Biochemist: What surface does this minibinder cover on its target, a bacterial DUF1795 domain-containing protein?

The target sequence is: MNRFKWLLAALCVGLAGQVGAEPIQVADSRARFEPPPGFGPVPQAVIDLKWPSKRAPRFVVGDEGATTTVAYDIKPHRIPQAQLGEVQEAFTGMMERVVPGIRWVSNDIIELAGQRWLFMEMTSNAVDTDIHNMMLITGLGDQMLIFNFNSTKEAFPQVESALRTSLRSITIAP

The 70-residue starting binder is: DEEDYFDEEDDEEVDYLFEIARRAYYSHRKGGSLSQEELRELKEELEELPKEGGVDRRLLLYAFSFLNPI

Predicted structure:
Amino acid sequence: MNRFKWLLAALCVGLAGQVGAEPIQVADSRARFEPPPGFGPVPQAVIDLKWPSKRAPRFVVGDEGATTTVAYDIKPHRIPQAQLGEVQEAFTGMMERVVPGIRWVSNDIIELAGQRWLFMEMTSNAVDTDIHNMMLITGLGDQMLIFNFNSTKEAFPQVESALRTSLRSITIAP
Amino acid sequence: DEEDYFDEEDDEEVDYLFEIARRAYYSHRKGGSLSQEELRELKEELEELPKEGGVDRRLLLYAFSFLNPI
Repeated sequence: MNRFKWLLAALCVGLAGQVGAEPIQVADSRARFEPPPGFGPVPQAVIDLKWPSKRAPRFVVGDEGATTTVAYDIKPHRIPQAQLGEVQEAFTGMMERVVPGIRWVSNDIIELAGQRWLFMEMTSNAVDTDIHNMMLITGLGDQMLIFNFNSTKEAFPQVESALRTSLRSITIAP
Repeated sequence: DEEDYFDEEDDEEVDYLFEIARRAYYSHRKGGSLSQEELRELKEELEELPKEGGVDRRLLLYAFSFLNPI
């Protein structure tokens, strides 16, 4: 009879229910996003190794091995919407002076989640490999809301769709 | 009361940005490194960034700290 079909259907439903469907709240803020499928919390020891700074992201999700990551946080610095253009100019100048091999893919102020964000997408030479970064920066109340969707340049063609879908899932509750 | 406390924290982040830039140059050049003069010039440029355009250096350092340095 069709008992075999029921077992396959139950297995498929179980697997679909496990894949990265739940939104992540950014700290205690009104911001949320859906992580890429299969991404989980990156261990603190790995975060400390990759971002050795007191200003490092507190939260990082990634694939196995942390080759592709989404770093996100709220930082204690206000950014008025009217200041985003000045932030864009200043940060662009800093990056072009200090980031080896930087190549811009995008550097724009965009609309996302009902407000404006600085969106900076670039490749660069990192310590061990070339990387692809998609950074999003905006103000949220008296704080800075920041994301970095990152992969190795080599992996990016394979993960780009998942990263952009996760990026577009960002919401800010009223 | 003590401005040096905040200046001390900012100096540490400038030194961190130097270290990231130095390591990136080293990896890119395969054994190359910045000279002491180049490092001094880079540090001076980083310390001047917040004064142009009215943007707080600490904001720039927060944003820069999210770049994946590996």

Structural biologist: It covers a hydrophobic patch where a target helix, bearing Phe91, Met94 and Val98, meets several strands. The target's Lys54, Arg55 and Arg97 put positive charge around the rim. The binder lays its third helix and the following loop across the patch, with its other two helices reaching the edges. All structures and binding effects here are calculated, and would need experiments to confirm them.

Biochemist: What does p.Leu67Phe do in the first round?

Structural biologist: It is predicted to strengthen binding and becomes the running best. In the loop after helix 3, leucine rests against the target's Met95, Asn133 and Met135. Phenylalanine keeps those neighbors and also reaches Val99 and Met122, so the larger ring probably fills this mostly hydrophobic pocket more completely.

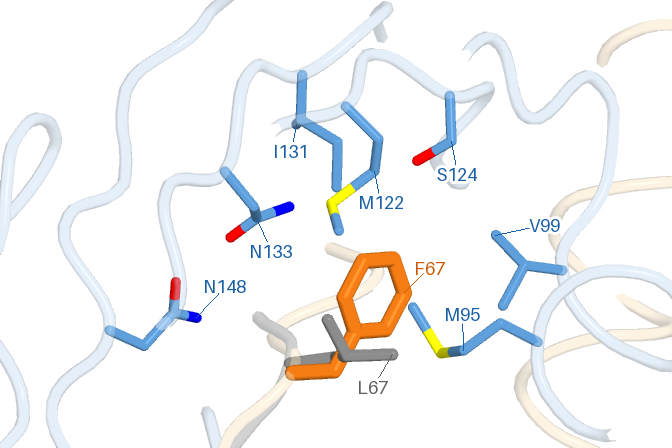
The p.Leu67Phe edit, with the old side chain gray, the new one orange, and target residues including Met95, Val99 and Met122 blue. These views use one predicted model apiece and draw its polar contacts as dashes; the text counts only contacts that most of the models share.

Biochemist: With Phe67 in place, what about p.Phe64Trp + p.Ser65Gln + p.Phe66His?

Structural biologist: Predicted affinity falls sharply. In helix 3, Phe64 lay against the target's Phe91, Met94, Met95 and Val98, Ser65 hydrogen-bonded to target Ser53, and Phe66 sat among target residues including Pro57, Ala71 and Ile146. The variant cannot be placed reliably. Added bulk or a more polar ring may be responsible, but the edits cannot be separated.

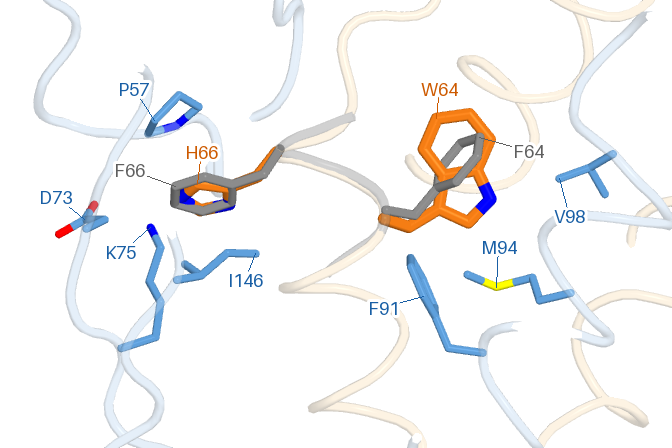
The p.Phe64Trp and p.Phe66His edits, with target Pro57, Phe91, Met94 and Ile146.

Biochemist: How does p.Glu45Asp + p.Phe64Val fare?

Structural biologist: The calculation disfavors it. Both side chains get shorter: Glu45 in helix 2 formed a salt bridge with target Arg97, while Phe64 covered the hydrophobic patch. No dependable binding geometry emerges, so the new contacts and each edit's share of the loss are unknown.

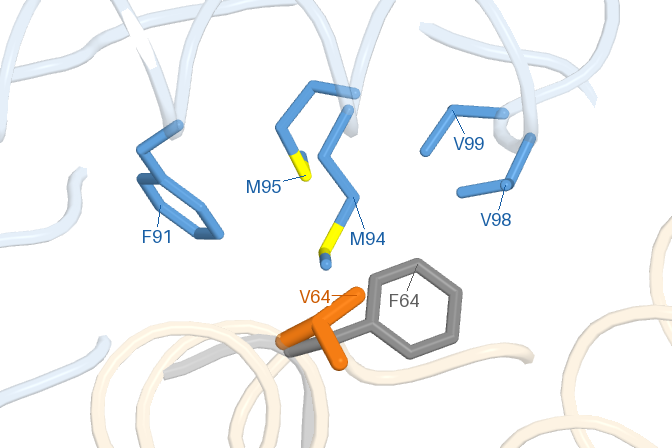
The p.Phe64Val edit beside target Phe91, Met94, Met95 and Val98.

Biochemist: And p.Leu46Gly on its own?

Structural biologist: The modelled interaction gets weaker. Leu46 only grazed target Met94, and glycine makes no lasting contact, so direct packing explains little. Glycine's flexibility may destabilize the binder's second helix.

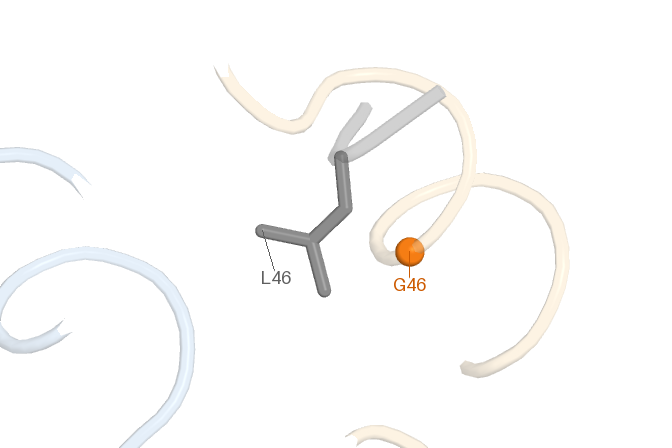
The p.Leu46Gly site, with the old binder superimposed on the new pose.

Biochemist: What happens with p.Tyr16Trp + p.Leu60Tyr?

Structural biologist: The pair is predicted to be deleterious. In helix 1, Trp16 retains the contact with target Pro52, adds a hydrogen bond to its backbone and touches Ser53. In helix 3, Tyr60 keeps leucine's target partners, Ala90, Phe91 and Met94, and bonds to the Ala90 backbone. These gains leave the decline unexplained, though burying a hydroxyl could be costly.

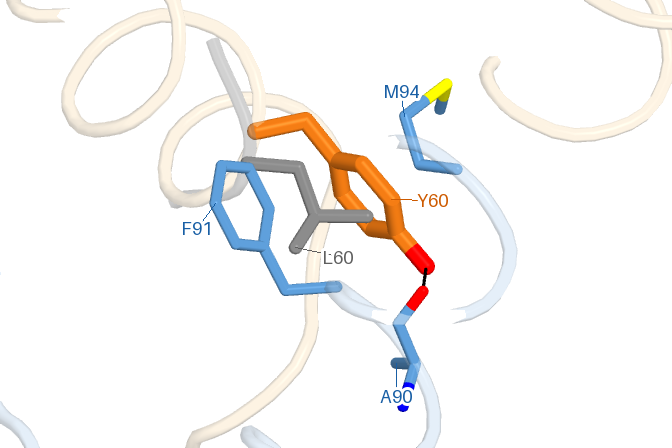
The p.Leu60Tyr edit with target Ala90, Phe91 and Met94.

Biochemist: Where does p.Glu3Met + p.Phe18Arg lead?

Structural biologist: Predicted affinity falls. Binder position 3, in the opening loop, has no stable target contact either way. Phe18 in helix 1 leaned on target Val98, and arginine gives that up. Trading a hydrophobic ring for a charge is the likelier cause, although it is not isolated.

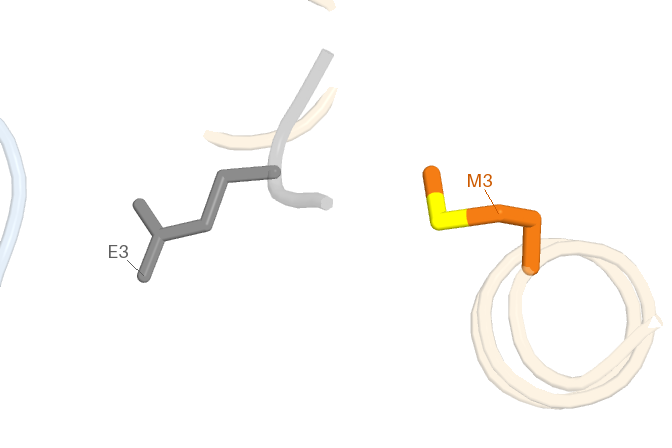
The p.Glu3Met site, with the old binder overlaid on the new pose.

Biochemist: What is the effect of p.Ala63Val?

Structural biologist: It is predicted to weaken binding. Alanine in helix 3 meets target Phe91, and valine additionally reaches Ile137. Meanwhile, binder His28 loses its contacts with target Ala126 and Thr129. A larger side chain here may shift how the binder sits, and valine also suits a helix less well than alanine.

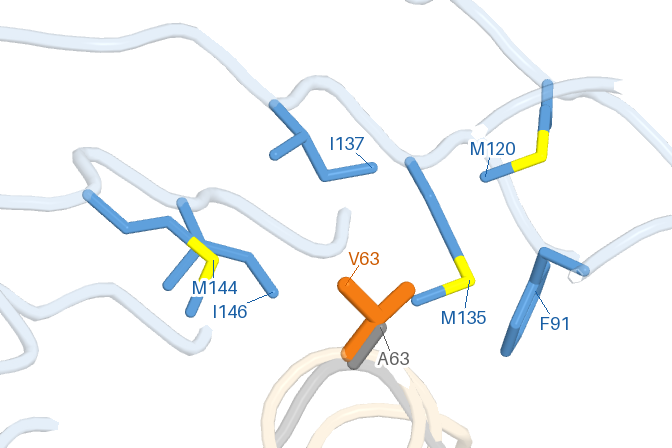
The p.Ala63Val edit among target Phe91, Met135, Ile137 and Ile146.

Biochemist: How about p.Glu9Asp + p.Glu13Gln?

Structural biologist: This round is disfavored by the calculation. Asp9, in the opening loop, preserves the salt bridge to target Lys54. Gln13 in helix 1 still hydrogen-bonds to target Ser53, but loses glutamate's salt bridge with Arg55 and its packing against Lys54. Binder Asp10 also parts from Lys54. Poorer charge pairing with this basic loop is a plausible reason.

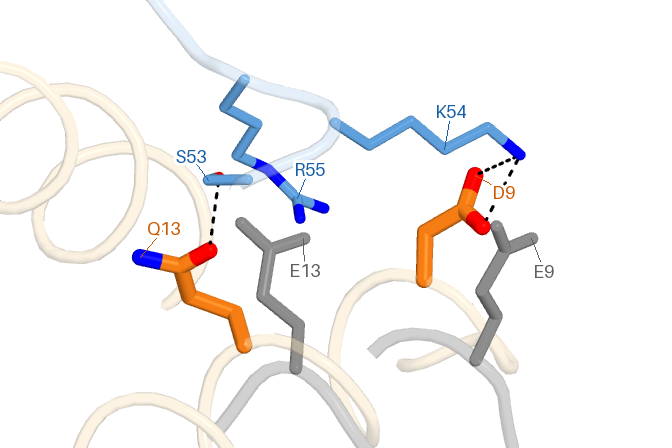
The p.Glu9Asp and p.Glu13Gln edits beside target Ser53, Lys54 and Arg55.

Biochemist: What comes of p.Phe66Ile + p.Pro69Phe?

Structural biologist: It is predicted to be roughly neutral, so the running best still carries only p.Leu67Phe. Ile66 keeps target Pro57, Ala71, Tyr72 and Ile146 as neighbors but leaves Asp73 and Lys75. In the binder's tail, Phe69 makes a backbone hydrogen bond with target Val127, which proline only brushed. Gains and losses may cancel.

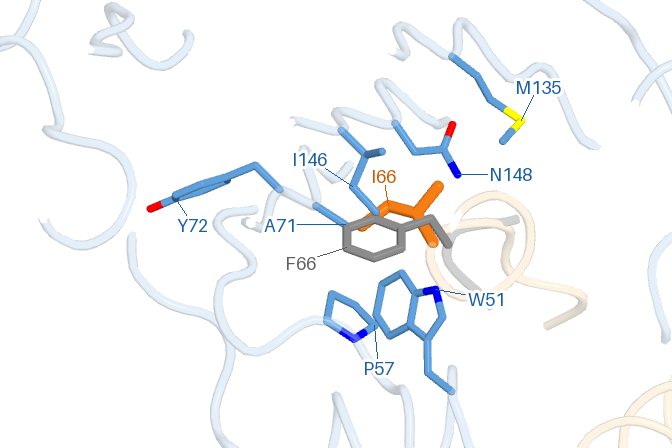
The p.Phe66Ile edit with target Trp51, Pro57, Ala71 and Ile146.

Biochemist: And p.Glu13Thr + p.Leu60Val?

Structural biologist: The modelled interaction gets much weaker, with no trustworthy arrangement of the complex. Glu13 had engaged the target's Ser53, Lys54 and Arg55, and Leu60 its Ala90, Phe91 and Met94. Shorter, beta-branched replacements could undermine a charged anchor and a hydrophobic one together.

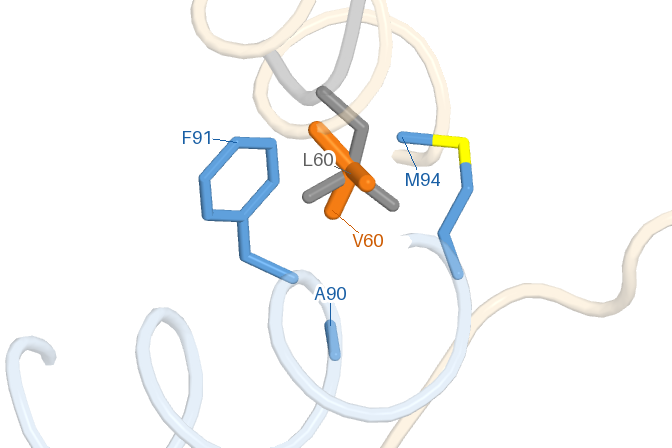
The p.Leu60Val edit next to target Ala90, Phe91 and Met94.

Biochemist: What does p.Tyr16Asp + p.Gly53Lys + p.Leu59Ile do?

Structural biologist: Predicted affinity rises, and all three edits join the running best. Asp16 exchanges tyrosine's contact with target Pro52 for a salt bridge to Lys54. At the end of helix 2, where glycine had no steady partner, Lys53 pairs with target Glu89 and touches Ala90. Ile59 in helix 3 keeps target His77, Ile79 and Val87 and adds Met144. Any of these might help, apparently outweighing the salt bridges that binder Asp10 loses.

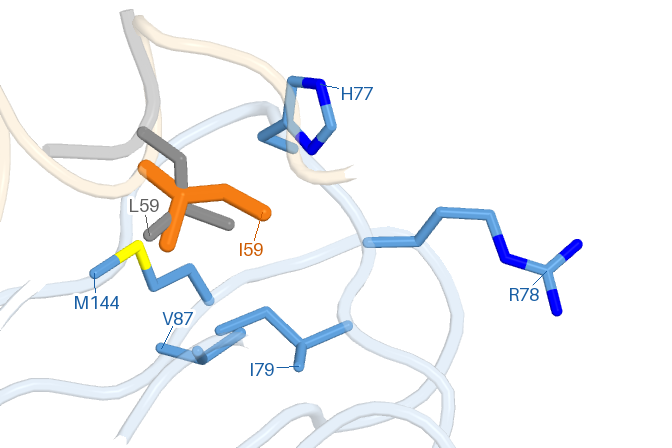
The p.Leu59Ile edit among target His77, Ile79, Val87 and Met144.

Biochemist: On that background, how does p.Leu61Val + p.Phe64Val fare?

Structural biologist: It is favored by the calculation, and both helix 3 edits are carried forward. Val61 settles against target Arg55, which leucine scarcely reached. Val64 retains target Phe91 and Met94 but releases Met95 and Val98, while binder Tyr25 gains packing and a backbone hydrogen bond with Val98. Binder Arg23 also meets target Pro52, so the smaller residues may let helix 1 sit closer. Since p.Phe64Val was also in the disfavored third round, its effect may depend on context, or its partner edits may decide both outcomes.

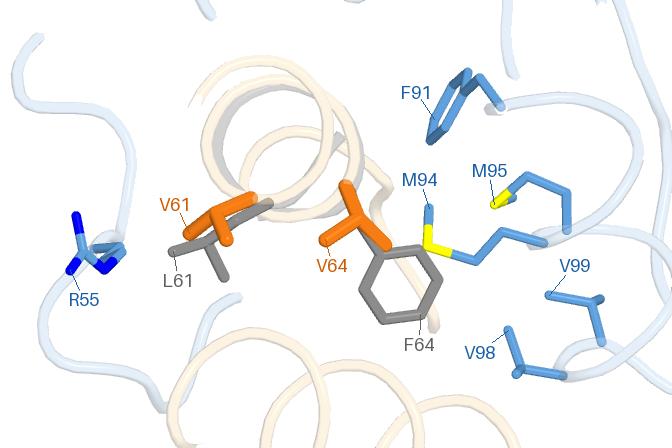
The p.Leu61Val and p.Phe64Val edits with target Arg55, Phe91, Met94 and Val98.

Biochemist: What about p.Lys43Ala + p.Arg58Ser + p.Tyr62Asp?

Structural biologist: Together they are predicted to weaken binding. Position 43 in helix 2 has no persistent target contact before or after. In helix 3, Ser58 loses arginine's hydrogen bond to target His77. Asp62 bonds to that histidine and pairs with target Arg55, but abandons tyrosine's packing against Pro76 and Met144. The new polar contacts may not repay those losses.

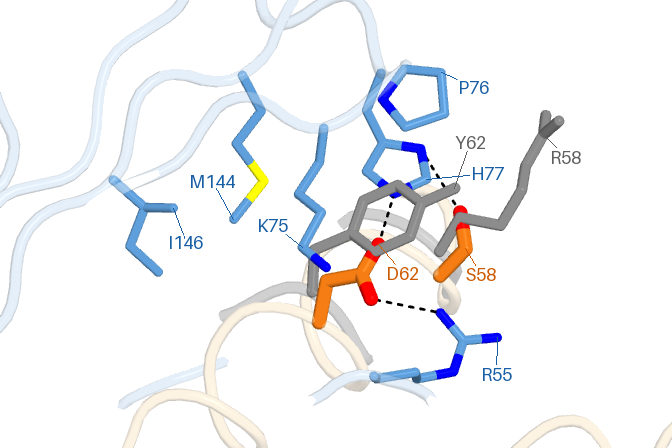
The p.Arg58Ser and p.Tyr62Asp edits with target Arg55, Pro76, His77 and Met144.

Biochemist: How does p.Glu38Thr + p.Ala63Leu + p.Ser65Tyr compare?

Structural biologist: It is strongly disfavored by the calculation. Thr38 in helix 2 loses only a glancing contact with target Arg97. Leu63 extends beyond target Phe91 to Ile137 and Ile146. Tyr65 forfeits serine's hydrogen bond to the target's Arg55 backbone, although it gains contacts with Trp51 and Ser53. Binder Asp16 and Tyr25 lose their links to target Lys54 and Val98, respectively. As with p.Ala63Val, extra bulk under helix 3 may displace other contacts.

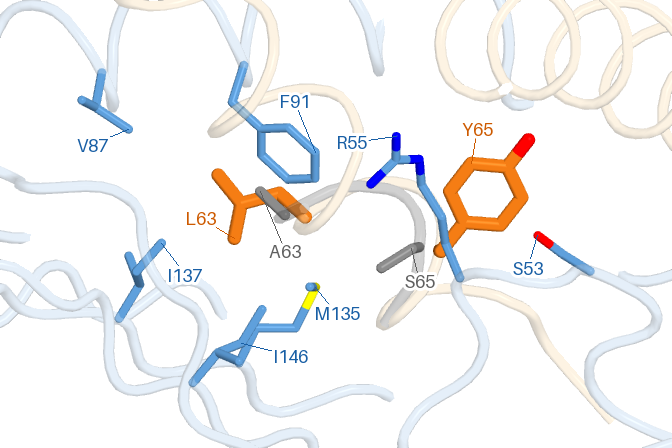
The p.Ala63Leu and p.Ser65Tyr edits with target Ser53, Arg55, Phe91 and Ile137.

Biochemist: And the single edit p.Arg23Phe?

Structural biologist: Predicted affinity falls steeply. Either side chain, projecting from helix 1, touches target Pro52, so the local contact does not explain it. Elsewhere, binder Glu12 loses its salt bridge to target Lys54, and binder Tyr25 loses its hydrogen bond to target Val98 and its packing against Pro100. That suggests helix 1 shifts.

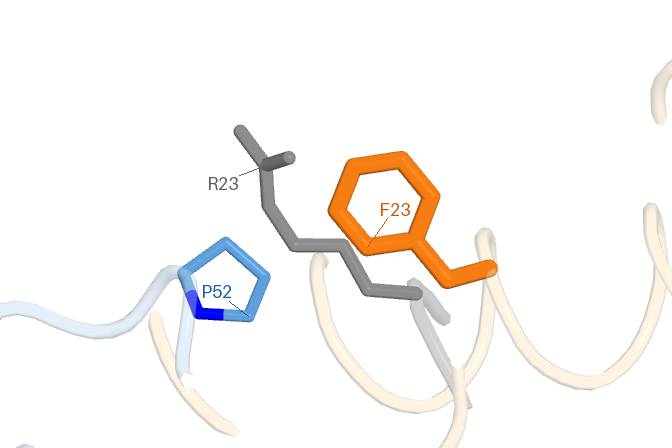
The p.Arg23Phe edit beside target Pro52.

Biochemist: What happens with p.Glu12Gln + p.Tyr26Leu + p.Asn68Tyr?

Structural biologist: The modelled interaction weakens. In helix 1, Gln12 touches target Lys54 without the former salt bridge, and Leu26 drops a faint contact with target Val127. In the tail, Asn68 lay against target Trp51 and hydrogen-bonded to Asn133 and Asn150, whereas tyrosine merely skims Lys50 and Trp51. The lost polar interactions probably matter, though no edit is tested alone.

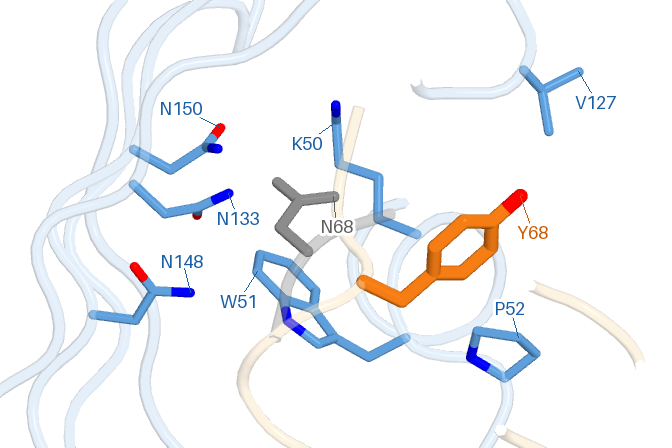
The p.Asn68Tyr edit with target Lys50, Trp51, Asn133 and Asn150.

Biochemist: Which design is best overall?

Structural biologist: The one carrying p.Tyr16Asp + p.Gly53Lys + p.Leu59Ile + p.Leu61Val + p.Phe64Val + p.Leu67Phe. The calculation favors it greatly over the start and models its interface with confidence.

Its sequence is: DEEDYFDEEDDEEVDDLFEIARRAYYSHRKGGSLSQEELRELKEELEELPKEKGVDRRILVYAVSFFNPI

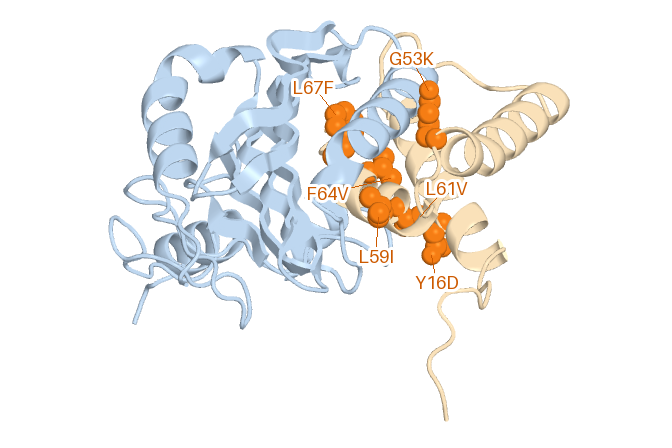
The whole final complex, with the target pale blue, the binder pale orange and side chains that differ from the start as orange spheres.

Biochemist: So what does this target want from a binder?

Structural biologist: The predictions favor a hydrophobic center of carefully sized side chains. The clearest single gain is binder Phe67, in the pocket by target Met95, Val99 and Met122. Along helix 3, the favored design places Ile59, Leu60, a small Ala63 and Val64 against the target helix, with aromatic Tyr62 and hydrophobic Phe66 toward the strands, and Val61 against target Arg55.

Around that center, they favor complementary charges: acidic binder residues at 12 and 16 for the target's basic loop, Glu45 for target Arg97, and Lys53 for target Glu89. Binder Arg58, Ser65 and Asn68 supply hydrogen bonds. Many of these preferences come from combined edits and remain tentative.

The predictions argue against enlarging binder position 63, or placing glycine at 46 or phenylalanine at 23. Less directly, they disfavor bulk at 65 or 68, tyrosine or valine at 60, and neutralizing helix 1's acidic residues. An added contact appears useful only when the rest of the binder still fits.